Client: The target is SMI1/KNR4 family protein, from Actinomycetes, and the binder is a 93-residue minibinder.
Target sequence: MEAELGEALELTEPVALPPVLVELLTAGVELLTLESGRLSAVDDRVRDELGLLGRDTGAYLADYEFAEYMPGAAPIALDGAGGFFCLDLRAVVAGEAENDGGAPLVWSHAGNLGWDDDAVVPIADDLAQLLLG
Starting binder sequence: SKRMRAYILVKLKNPDKKEEVVDIVENFVEKKKVKEGDPEYKLVPAQPLDDKKVGFLVFAKPGDQDKIEELKDKLFEKFKDDVESISVYQSGN

Backbone model:
């Protein structure tokens, strides 16, 4: 996963994943269901479920053409309705931030995938804040 | 930016018709891509979190919004007794 993302984003090193994500994947967690309305009451485009991609991340990144439409995004979960939760690695790719697993979490929909204001929804400063805060 | 993209989400009342929905969407894209020679067309089936949802990302020729709407209408007419909803998500919507 880390090396595949590093290659797909053209980094010289593997992507450092959030430690909480590594723990969940190691424990075999596939689905996280947040409290109803946790995200969807704030922005009704966003759903309250995260289906973790794990080993499938590379296939999703390629098939949904993230490199073309949302460069610097690393999809880590889907919502089952076409939405993706992504690490925002643009600052890491640009050499402006450390590759330390603390990248912001955003959401975008496959039908309007991108960084435009109408395409991206900020979710959390990092995944740990979403899951542990 | 270059190709039109549309995500079609079909919510079924039960999963019995899922394969038929898939077949119709696949045939639509294959017809556009191969028989009509439109190389912008590409189908990516979504991996749903439940068995009552069928989702598709369709890459299409710029300006083919009416073709995507025709596909949605065909799905609705074919499956109107089996469908809870059909949604299309695209830029500007």
């Amino acid at each position: 996963m880390e090396a595949e993302l590093g290659e797909a984003l053209e980094l010289t090193e593997p992507v450092a994943l959030p430690p909480v994500l590594v723990e969940l994947l190691t424990a075999g967690v596939e689905l996280l269901t947040l409290e109803s309305g946790r995200l969807s009451a704030v922005d009704d485009r966003v759903r309250d479920e995260l289906g973790l991609l794990g080993r499938d991340t590379g296939a999703y990144l390629a098939d949904y053409e993230f490199a073309e439409y949302m460069p610097g995004a690393a999809p880590i979960a889907l919502d089952g309705a076409g939405g993706f939760f992504c690490l925002d690695l643009r600052a890491v790719v640009a050499g402006e931030a450390e590759n330390d697993g603390g990248a912001p979490l955003v959401w975008s929909h496959a039908g309007n995938l991108g960084w435009d204001d109408d395409a991206v929804v900020p979710i959390a400063d990092d995944l740990a804040q979403l899951l542990l805060g | 930016s270059k190709r039109m993209r549309a995500y079609i989400l079909v919510k079924l009342k039960n999963p019995d018709k899922k394969e038929e929905v898939v077949d119709i969407v696949e045939n639509f894209v294959e017809k556009k891509k191969v028989k009509e020679g439109d190389p912008e067309y590409k189908l990516v089936p979504a991996q749903p979190l439940d068995d009552k949802k069928v989702g598709f990302l369709v890459f299409a020729k710029p300006g083919d919004q009416d073709k995507i709407e025709e596909l949605k209408d065909k799905l609705f007419e074919k499956f109107k007794d089996d469908v809870e909803s059909i949604s299309v998500y695209q830029s500007g919507n």
Every structure and every effect on binding discussed here is computed by a model, not measured in a laboratory.

Client: Trial 1 makes two edits to the binder, R3->N + K53->R. R3 is in the loop before the first strand, and K53 is on strand 3. What happens?

Consultant: The pair is predicted to impair binding strongly, so the starting design remains the incumbent. In that design, binder R3 forms a salt bridge with target E65. N3 has no charge to offer and only grazes target Y69. At the other site, R53 rests against target G80 but brings its positive charge near target R47. Losing the salt bridge probably hurts, though this trial cannot separate the two edits.

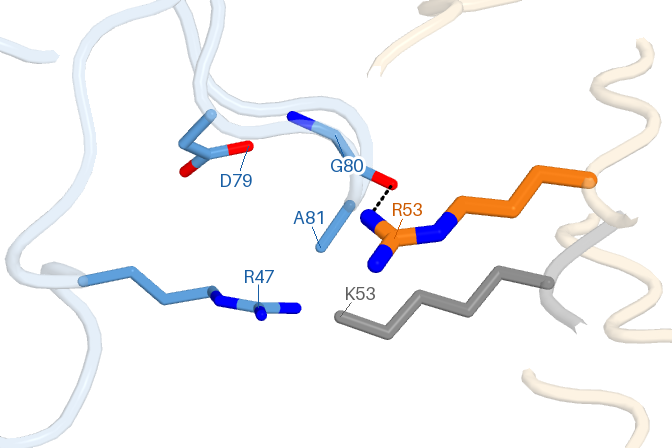
Close-up of K53->R, with the old side chain in gray, the new one in orange and target residues R47, D79, G80 and A81 in blue. In every panel, a dashed line is a polar contact in that particular model; the description keeps to bonds found in a majority of the models.

Client: Trial 2 combines R3->M + Q47->V. Binder Q47 is in the loop after strand 2. How does this pair fare?

Consultant: It underperforms the incumbent in silico by a wide margin, and neither edit is kept. The model finds no bound arrangement it can trust, so there are no new contacts to interpret. What is at stake is clearer: R3's salt bridge with target E65, and Q47's hydrogen bond to target Y60 and its contact with target L78. Methionine and valine can replace neither polar interaction, which may contribute, but the blame cannot be divided.

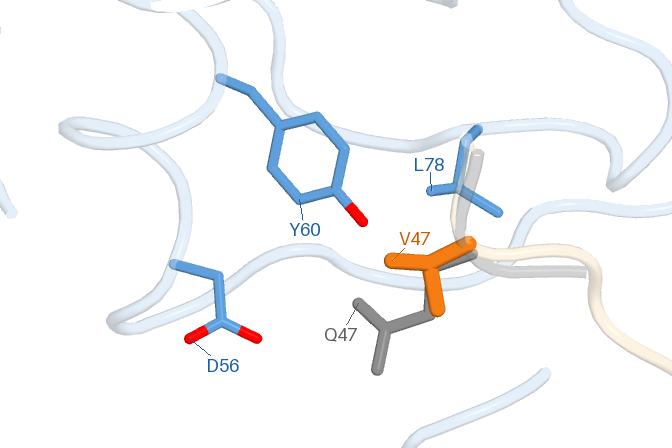
Close-up of Q47->V near target residues D56, Y60 and L78.

Client: Trial 3 is R5->H + Q90->N. Binder R5 is on strand 1 and Q90 on strand 4. What is the verdict?

Consultant: Predicted affinity decreases sharply, and the incumbent is unchanged. In the incumbent, the R5 side chain lies against target Y69 and hydrogen-bonds to the backbone of target L113. H5 keeps both interactions and adds contact with target G111 and N112. Position 90 has only marginal contact with G111 and N112, before and after. The contacts therefore do not explain the size of the drop.

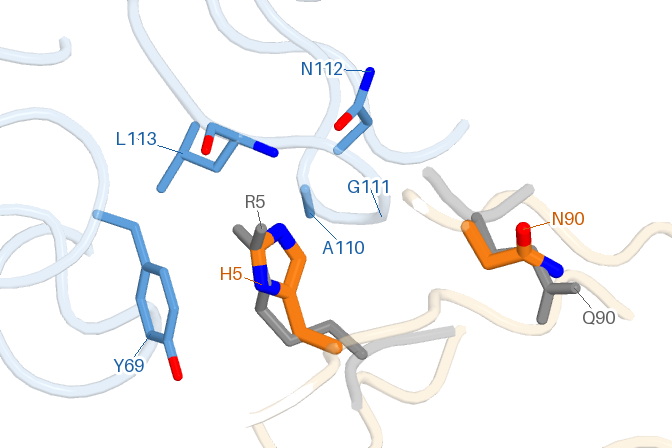
Close-up of R5->H and Q90->N near target residues Y69, A110, G111, N112 and L113.

Client: Trial 4 is L57->M + Q90->Y, with binder L57 on strand 3. Does the pair change the prediction?

Consultant: Yes, it is predicted to impair binding, plainly but less severely than the earlier pairs. The incumbent stays. L57 is a greasy contact for target Y64 and A110. M57 keeps both and also reaches target G111, while Y90 touches the target as lightly as Q90 did. Nothing in these contacts accounts for the loss, and the edits are not tested apart.

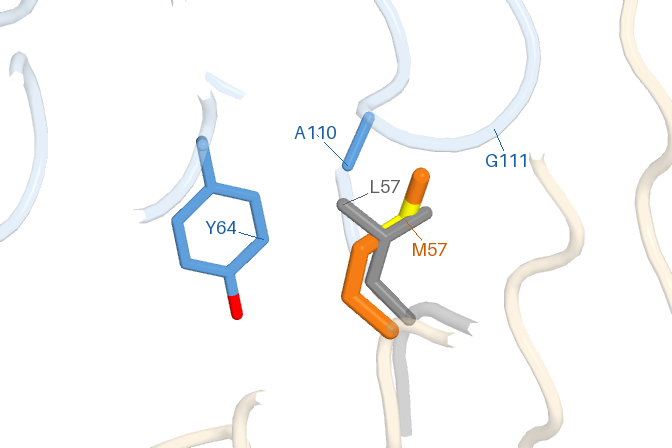
Close-up of L57->M near target residues Y64, A110 and G111.

Client: Trial 5 pairs Q47->K + Y89->V. Binder Y89 is on strand 4. Where does that leave the design?

Consultant: The pair is predicted to improve binding, and both edits carry forward into a new incumbent. K47 gives up the hydrogen bond to target Y60 but still covers target L78. V89 keeps Y89's contact with target H109 and adds one with target G111. A smaller, nonpolar side chain may suit that glycine-containing surface, but the gain belongs to the pair, not to either edit alone.

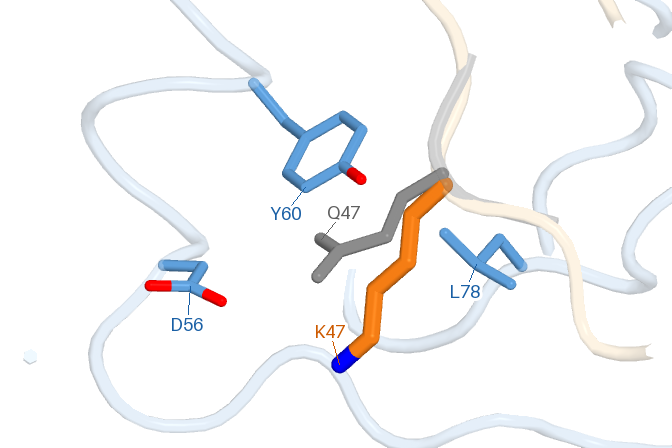
Close-up of Q47->K near target residues D56, Y60 and L78.

Client: Trial 6 is a single edit to that incumbent, L57->I. Is so small a change noticeable?

Consultant: Very: predicted affinity decreases greatly, and L57 stays. The leucine touches target Y64 and A110, whereas with I57 the model no longer settles on a dependable bound pose. Isoleucine matches leucine in size and greasiness, so neither property explains the result. The position appears sensitive to side-chain shape, but the contacts cannot show why.

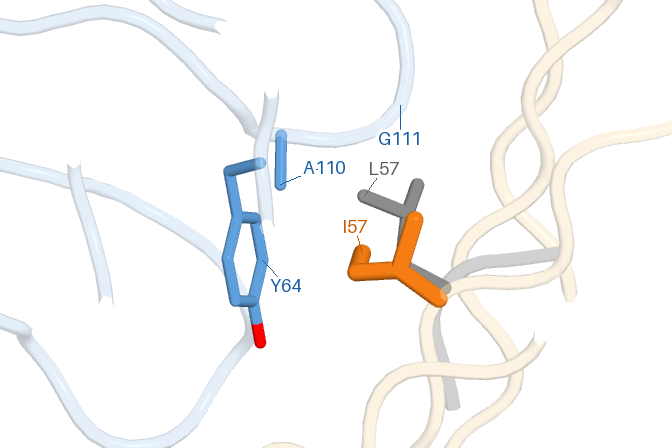
Close-up of L57->I near target residues Y64, A110 and G111.

Client: Trial 7 returns to strand 1 with R5->M alone. What does the model say?

Consultant: The edit strongly underperforms the incumbent in silico, so R5 is retained. The arginine combines contact with target Y69 and a side-chain hydrogen bond to the backbone of target L113. Methionine is long enough to touch a neighbor but has no charge and cannot replace that hydrogen bond. This probably matters, although the variant's bound pose is too uncertain to show what is lost.

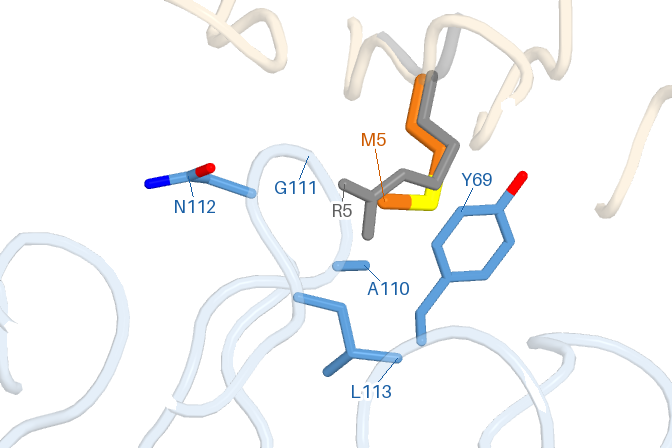
Close-up of R5->M near target residues Y69, A110, G111, N112 and L113.

Client: Trial 8 changes two more strand 1 residues, Y7->H + L9->W. What follows?

Consultant: A large predicted loss of affinity follows, and the incumbent keeps Y7 and L9. Y7 touches target A81, G82 and H109, and its side chain hydrogen-bonds to the backbone of G82. H7 retains contact with G82 and H109 but loses A81 and the hydrogen bond. W9 still covers target A81, while the unedited binder L49 loses contact with target D79. Histidine's smaller ring may cover this surface less well, but the tryptophan could also be responsible.

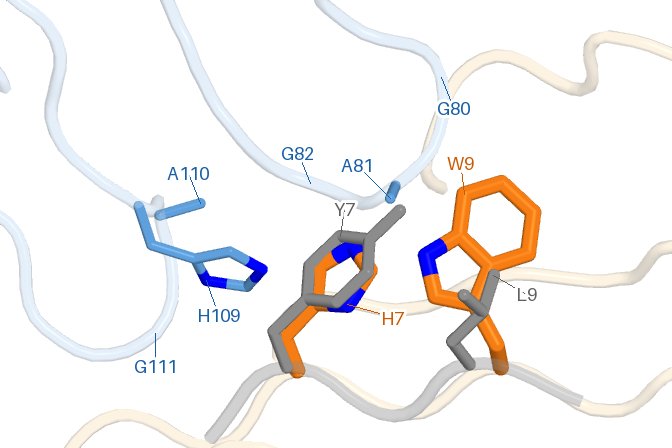
Close-up of Y7->H and L9->W near target residues G80, A81, G82, H109, A110 and G111.

Client: Trial 9 is A46->L, in the loop after strand 2. Does the larger side chain alter binding?

Consultant: It is predicted to impair binding, so A46 stays in the incumbent. The alanine only brushes target Y64, while L46 makes fuller contact there. Binder R3 also gains a salt bridge with target E68. Against that, R3's backbone hydrogen bond to target Y69 and Y7's hydrogen bond to the backbone of target G82 both disappear. The extra bulk may disturb its surroundings more than the added contact helps.

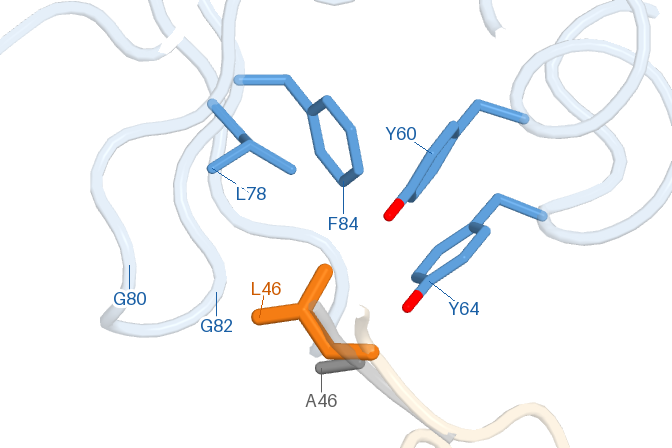
Close-up of A46->L near target residues Y60, Y64, L78, G80, G82 and F84.

Client: Trial 10 is K2->R + R5->P, with binder K2 in the loop before strand 1. How does this compare?

Consultant: The incumbent comes out ahead, with a plain decrease in predicted affinity for the variant. R2 gains a side-chain hydrogen bond to the backbone of target E68 and fuller contact with target Y69. P5 still touches Y69 but loses the hydrogen bond to the backbone of L113. Proline also lacks arginine's charge, a likely handicap here. Whether R2 helps on its own remains open.

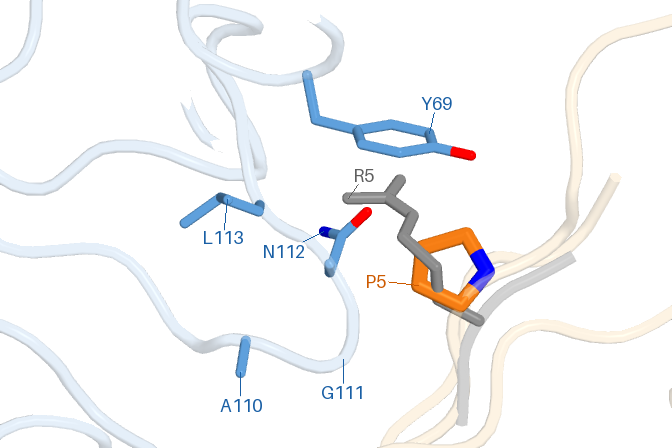
Close-up of R5->P near target residues Y69, A110, G111, N112 and L113.

Client: Trial 11 is R5->Y + F59->N. Binder F59 is on strand 3. What is its outcome?

Consultant: Another severe fall in predicted affinity; the incumbent retains R5 and F59. There, R5 contacts target Y69 and hydrogen-bonds to the backbone of L113, while F59 touches target Y64, E65 and Y69. The variant yields no trustworthy bound pose. Tyrosine removes a positive charge and asparagine replaces a greasy side chain with a polar one. Either could hurt, and the trial does not isolate them.

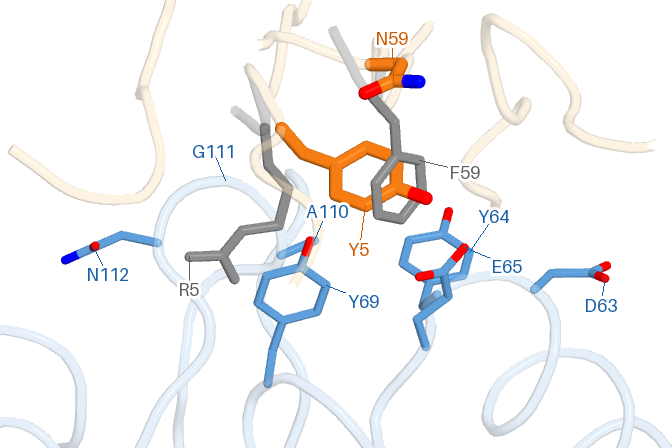
Close-up of R5->Y and F59->N, laid onto the earlier design's pose, near target residues D63, Y64, E65, Y69, A110, G111 and N112.

Client: Trial 12 tests R3->N by itself. What does it show?

Consultant: On its own, the edit is predicted to impair binding strongly, so R3 remains. N3 keeps the backbone hydrogen bond to target Y69 but loses the salt bridge with target E65. Nearby, R5 trades its hydrogen bond to the backbone of L113 for ones to the backbones of target Y64 and A110, and F59 loses contact with Y64. The missing charge pair is the most likely reason for the drop.

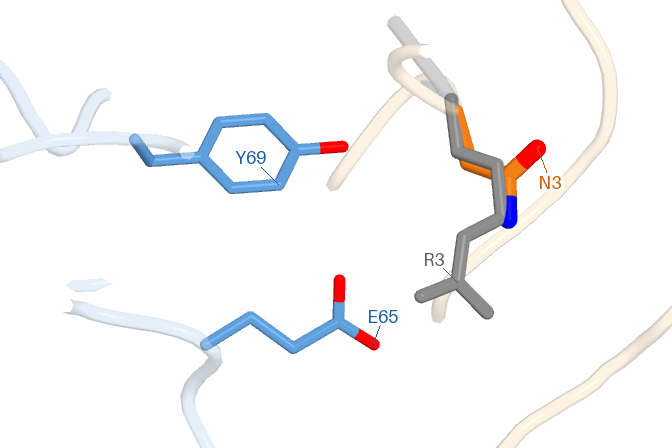
Close-up of R3->N near target residues E65 and Y69.

Client: Trial 13 is R5->Q + Q90->M. Can glutamine do the arginine's work?

Consultant: Not according to the prediction: the pair underperforms the incumbent in silico, and neither edit is adopted. Q5 touches target Y69 and G111 and hydrogen-bonds to the backbone of A110 instead of L113. M90 makes only slight contact, like Q90, and Y7 loses its hydrogen bond to the backbone of G82. Glutamine can hydrogen-bond but carries no charge, which may be part of the shortfall. Q90->M is not separated from it.

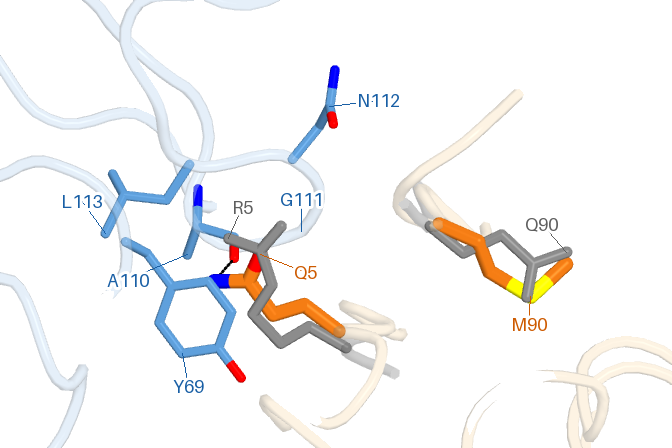
Close-up of R5->Q and Q90->M near target residues Y69, A110, G111, N112 and L113.

Client: Trial 14 is K47->F, in the loop after strand 2. Does an aromatic residue change matters?

Consultant: Predicted affinity is essentially unchanged, and the incumbent keeps K47. The lysine rests against target L78, while F47 turns to target Y60. Y7's hydrogen bond to the backbone of G82 is lost as well. The model seems to tolerate either a charged or an aromatic side chain here, perhaps because one modest contact replaces another.

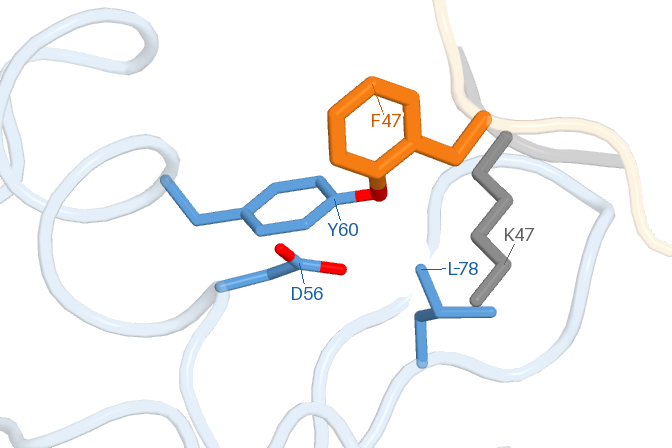
Close-up of K47->F near target residues D56, Y60 and L78.

Client: Trial 15 is F59->L, on strand 3. What does the smaller side chain do?

Consultant: It outperforms the incumbent in silico, and L59 carries forward. F59 touches target Y64, E65 and Y69; L59 keeps only E65. Meanwhile R5 gains hydrogen bonds to the backbones of Y64 and A110 and contact with G111, though it loses its hydrogen bond to the backbone of L113. Y7 also loses the one to G82. The smaller leucine may leave R5 better placed, which would offset its own lost contacts.

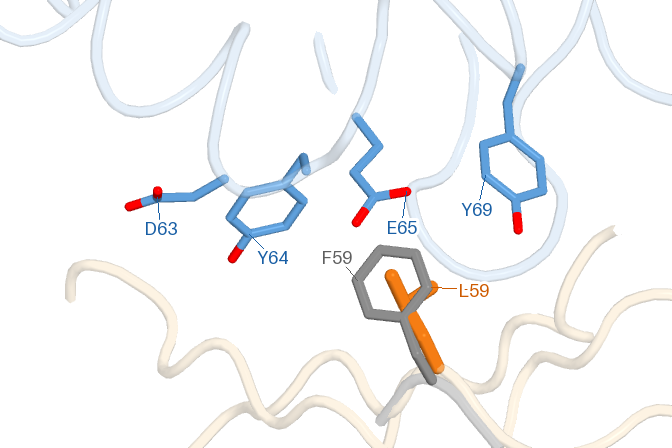
Close-up of F59->L near target residues D63, Y64, E65 and Y69.

Client: Trial 16 is E20->D, on the binder's first helix. Is there an effect?

Consultant: None worth noting: the prediction is about level with the incumbent, which keeps E20. Neither side chain makes a steady contact with the target, and both carry a negative charge. A near-neutral result is therefore unsurprising.

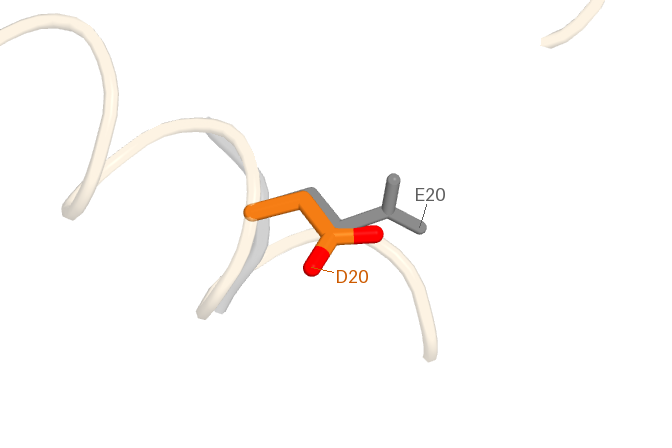
Close-up of E20->D, with no target residue close enough to be drawn.

Client: Trial 17 is L49->F + K53->A. Binder L49 is in the loop before strand 3, and K53 is on that strand. What happens to the prediction?

Consultant: Predicted affinity increases, and both edits enter the new incumbent. L49 touches target L78, D79 and G80. F49 keeps those contacts and adds target L31, E49 and G51. A53 gives up K53's faint contact with G80. There are losses too: binder L9 no longer covers target A81, although K11's like-charge approach to target R47 also disappears. The larger aromatic surface at 49 is a plausible source of the gain, but K53->A may contribute.

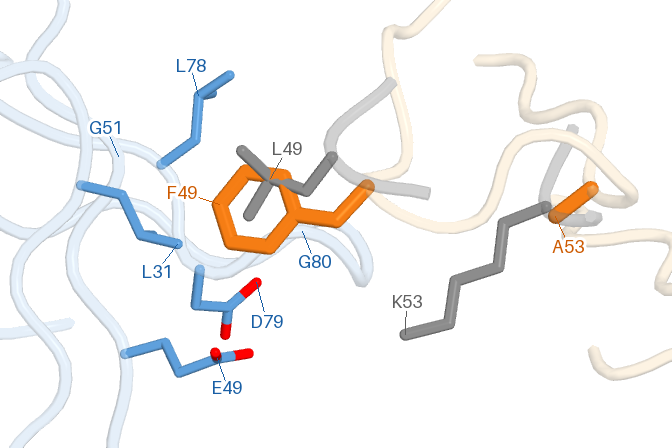
Close-up of L49->F and K53->A near target residues L31, E49, G51, L78, D79 and G80.

Client: Trial 18 is R5->E + K47->F. How does the model judge it?

Consultant: It predicts a severe loss of affinity, so R5 and K47 stay. In the incumbent, R5 hydrogen-bonds to the backbones of target Y64 and A110 and touches Y69, G111 and L113. K47 contributes only light contact with Y60 and L78. The variant has no reliable bound pose. Since K47->F alone was nearly neutral in an earlier incumbent, R5->E is the likelier culprit, perhaps because it reverses the charge.

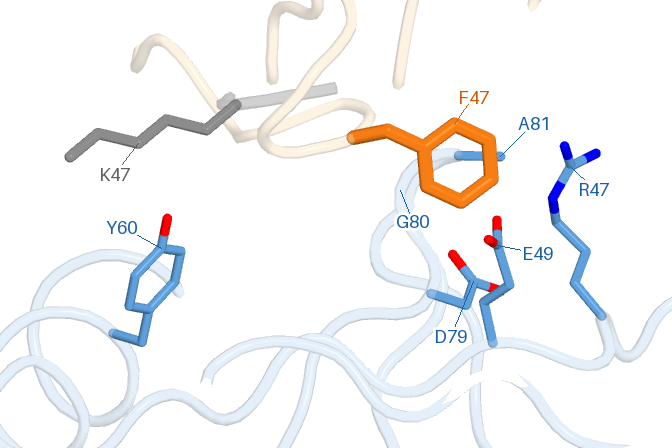
Close-up of K47->F, laid onto the earlier design's pose, near target residues R47, E49, Y60, D79, G80 and A81.

Client: Trial 19 is K47->R. Does keeping the charge but changing the side chain matter?

Consultant: Hardly: predicted affinity stays about the same, and K47 is retained. K47 lightly touches target Y60 and L78, whereas R47 forms a salt bridge with target D56. That extra charge pair brings no clear predicted benefit, and the contacts do not show what cancels it.

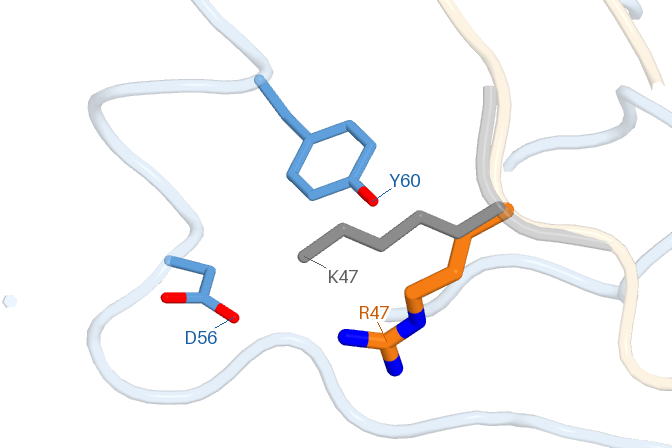
Close-up of K47->R near target residues D56 and Y60.

Client: Which design is the overall best, and what separates it from the start?

Consultant: It is the incumbent from trial 17, carrying Q47->K, Y89->V, F59->L, L49->F and K53->A. Together these edits are predicted to improve binding greatly over the starting design.
Final binder sequence: SKRMRAYILVKLKNPDKKEEVVDIVENFVEKKKVKEGDPEYKLVPAKPFDDKAVGFLVLAKPGDQDKIEELKDKLFEKFKDDVESISVVQSGN

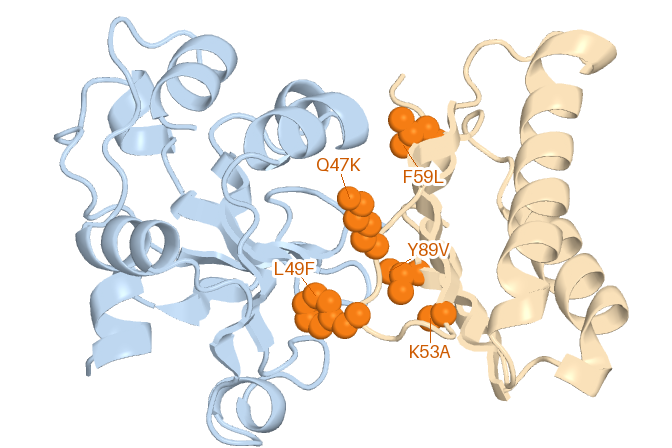
The whole final complex, with the target in pale blue, the binder in pale orange and the side chains that differ from the start as orange spheres.

Client: What does this target want from a binder?

Consultant: The predictions favor positive charge at the start of strand 1. Keep R3 to pair with target E65 and, in the final model, E68; replacing it with asparagine alone is costly. Keep R5 as well. Histidine, methionine, proline, tyrosine, glutamine and glutamate all accompany predicted losses, though only methionine is tested alone. The final R5 reaches the backbones of target Y64 and A110 while touching Y69, G111 and L113.

Greasy contacts need the right shape, not simply more bulk. Leucine is favored at 57, where isoleucine alone does badly and methionine does worse as part of a pair. Leucine also beats phenylalanine at 59, while A46->L is unfavorable. At 49, phenylalanine looks promising against target L31, L78 and the nearby glycines, with the caveat that it arrived with K53->A. Valine at 89 suits target H109 and G111 in the model, but its benefit is not separated from Q47->K.

Y7 is worth keeping for its contact with target A81, G82 and H109, though its only replacement was tested alongside L9->W. Position 47 is more forgiving: lysine, phenylalanine and arginine give similar predictions once the other early gains are in place. K42, which pairs with target E65, and V44, which covers D63 and Y64, also belong to the final interface, but no edit tests them.

Above all, the predictions advise against giving up the charge at R3 or R5 for a neutral side chain, and against judging an edit by its number of contacts. Several variants keep or gain contacts and still lose predicted affinity.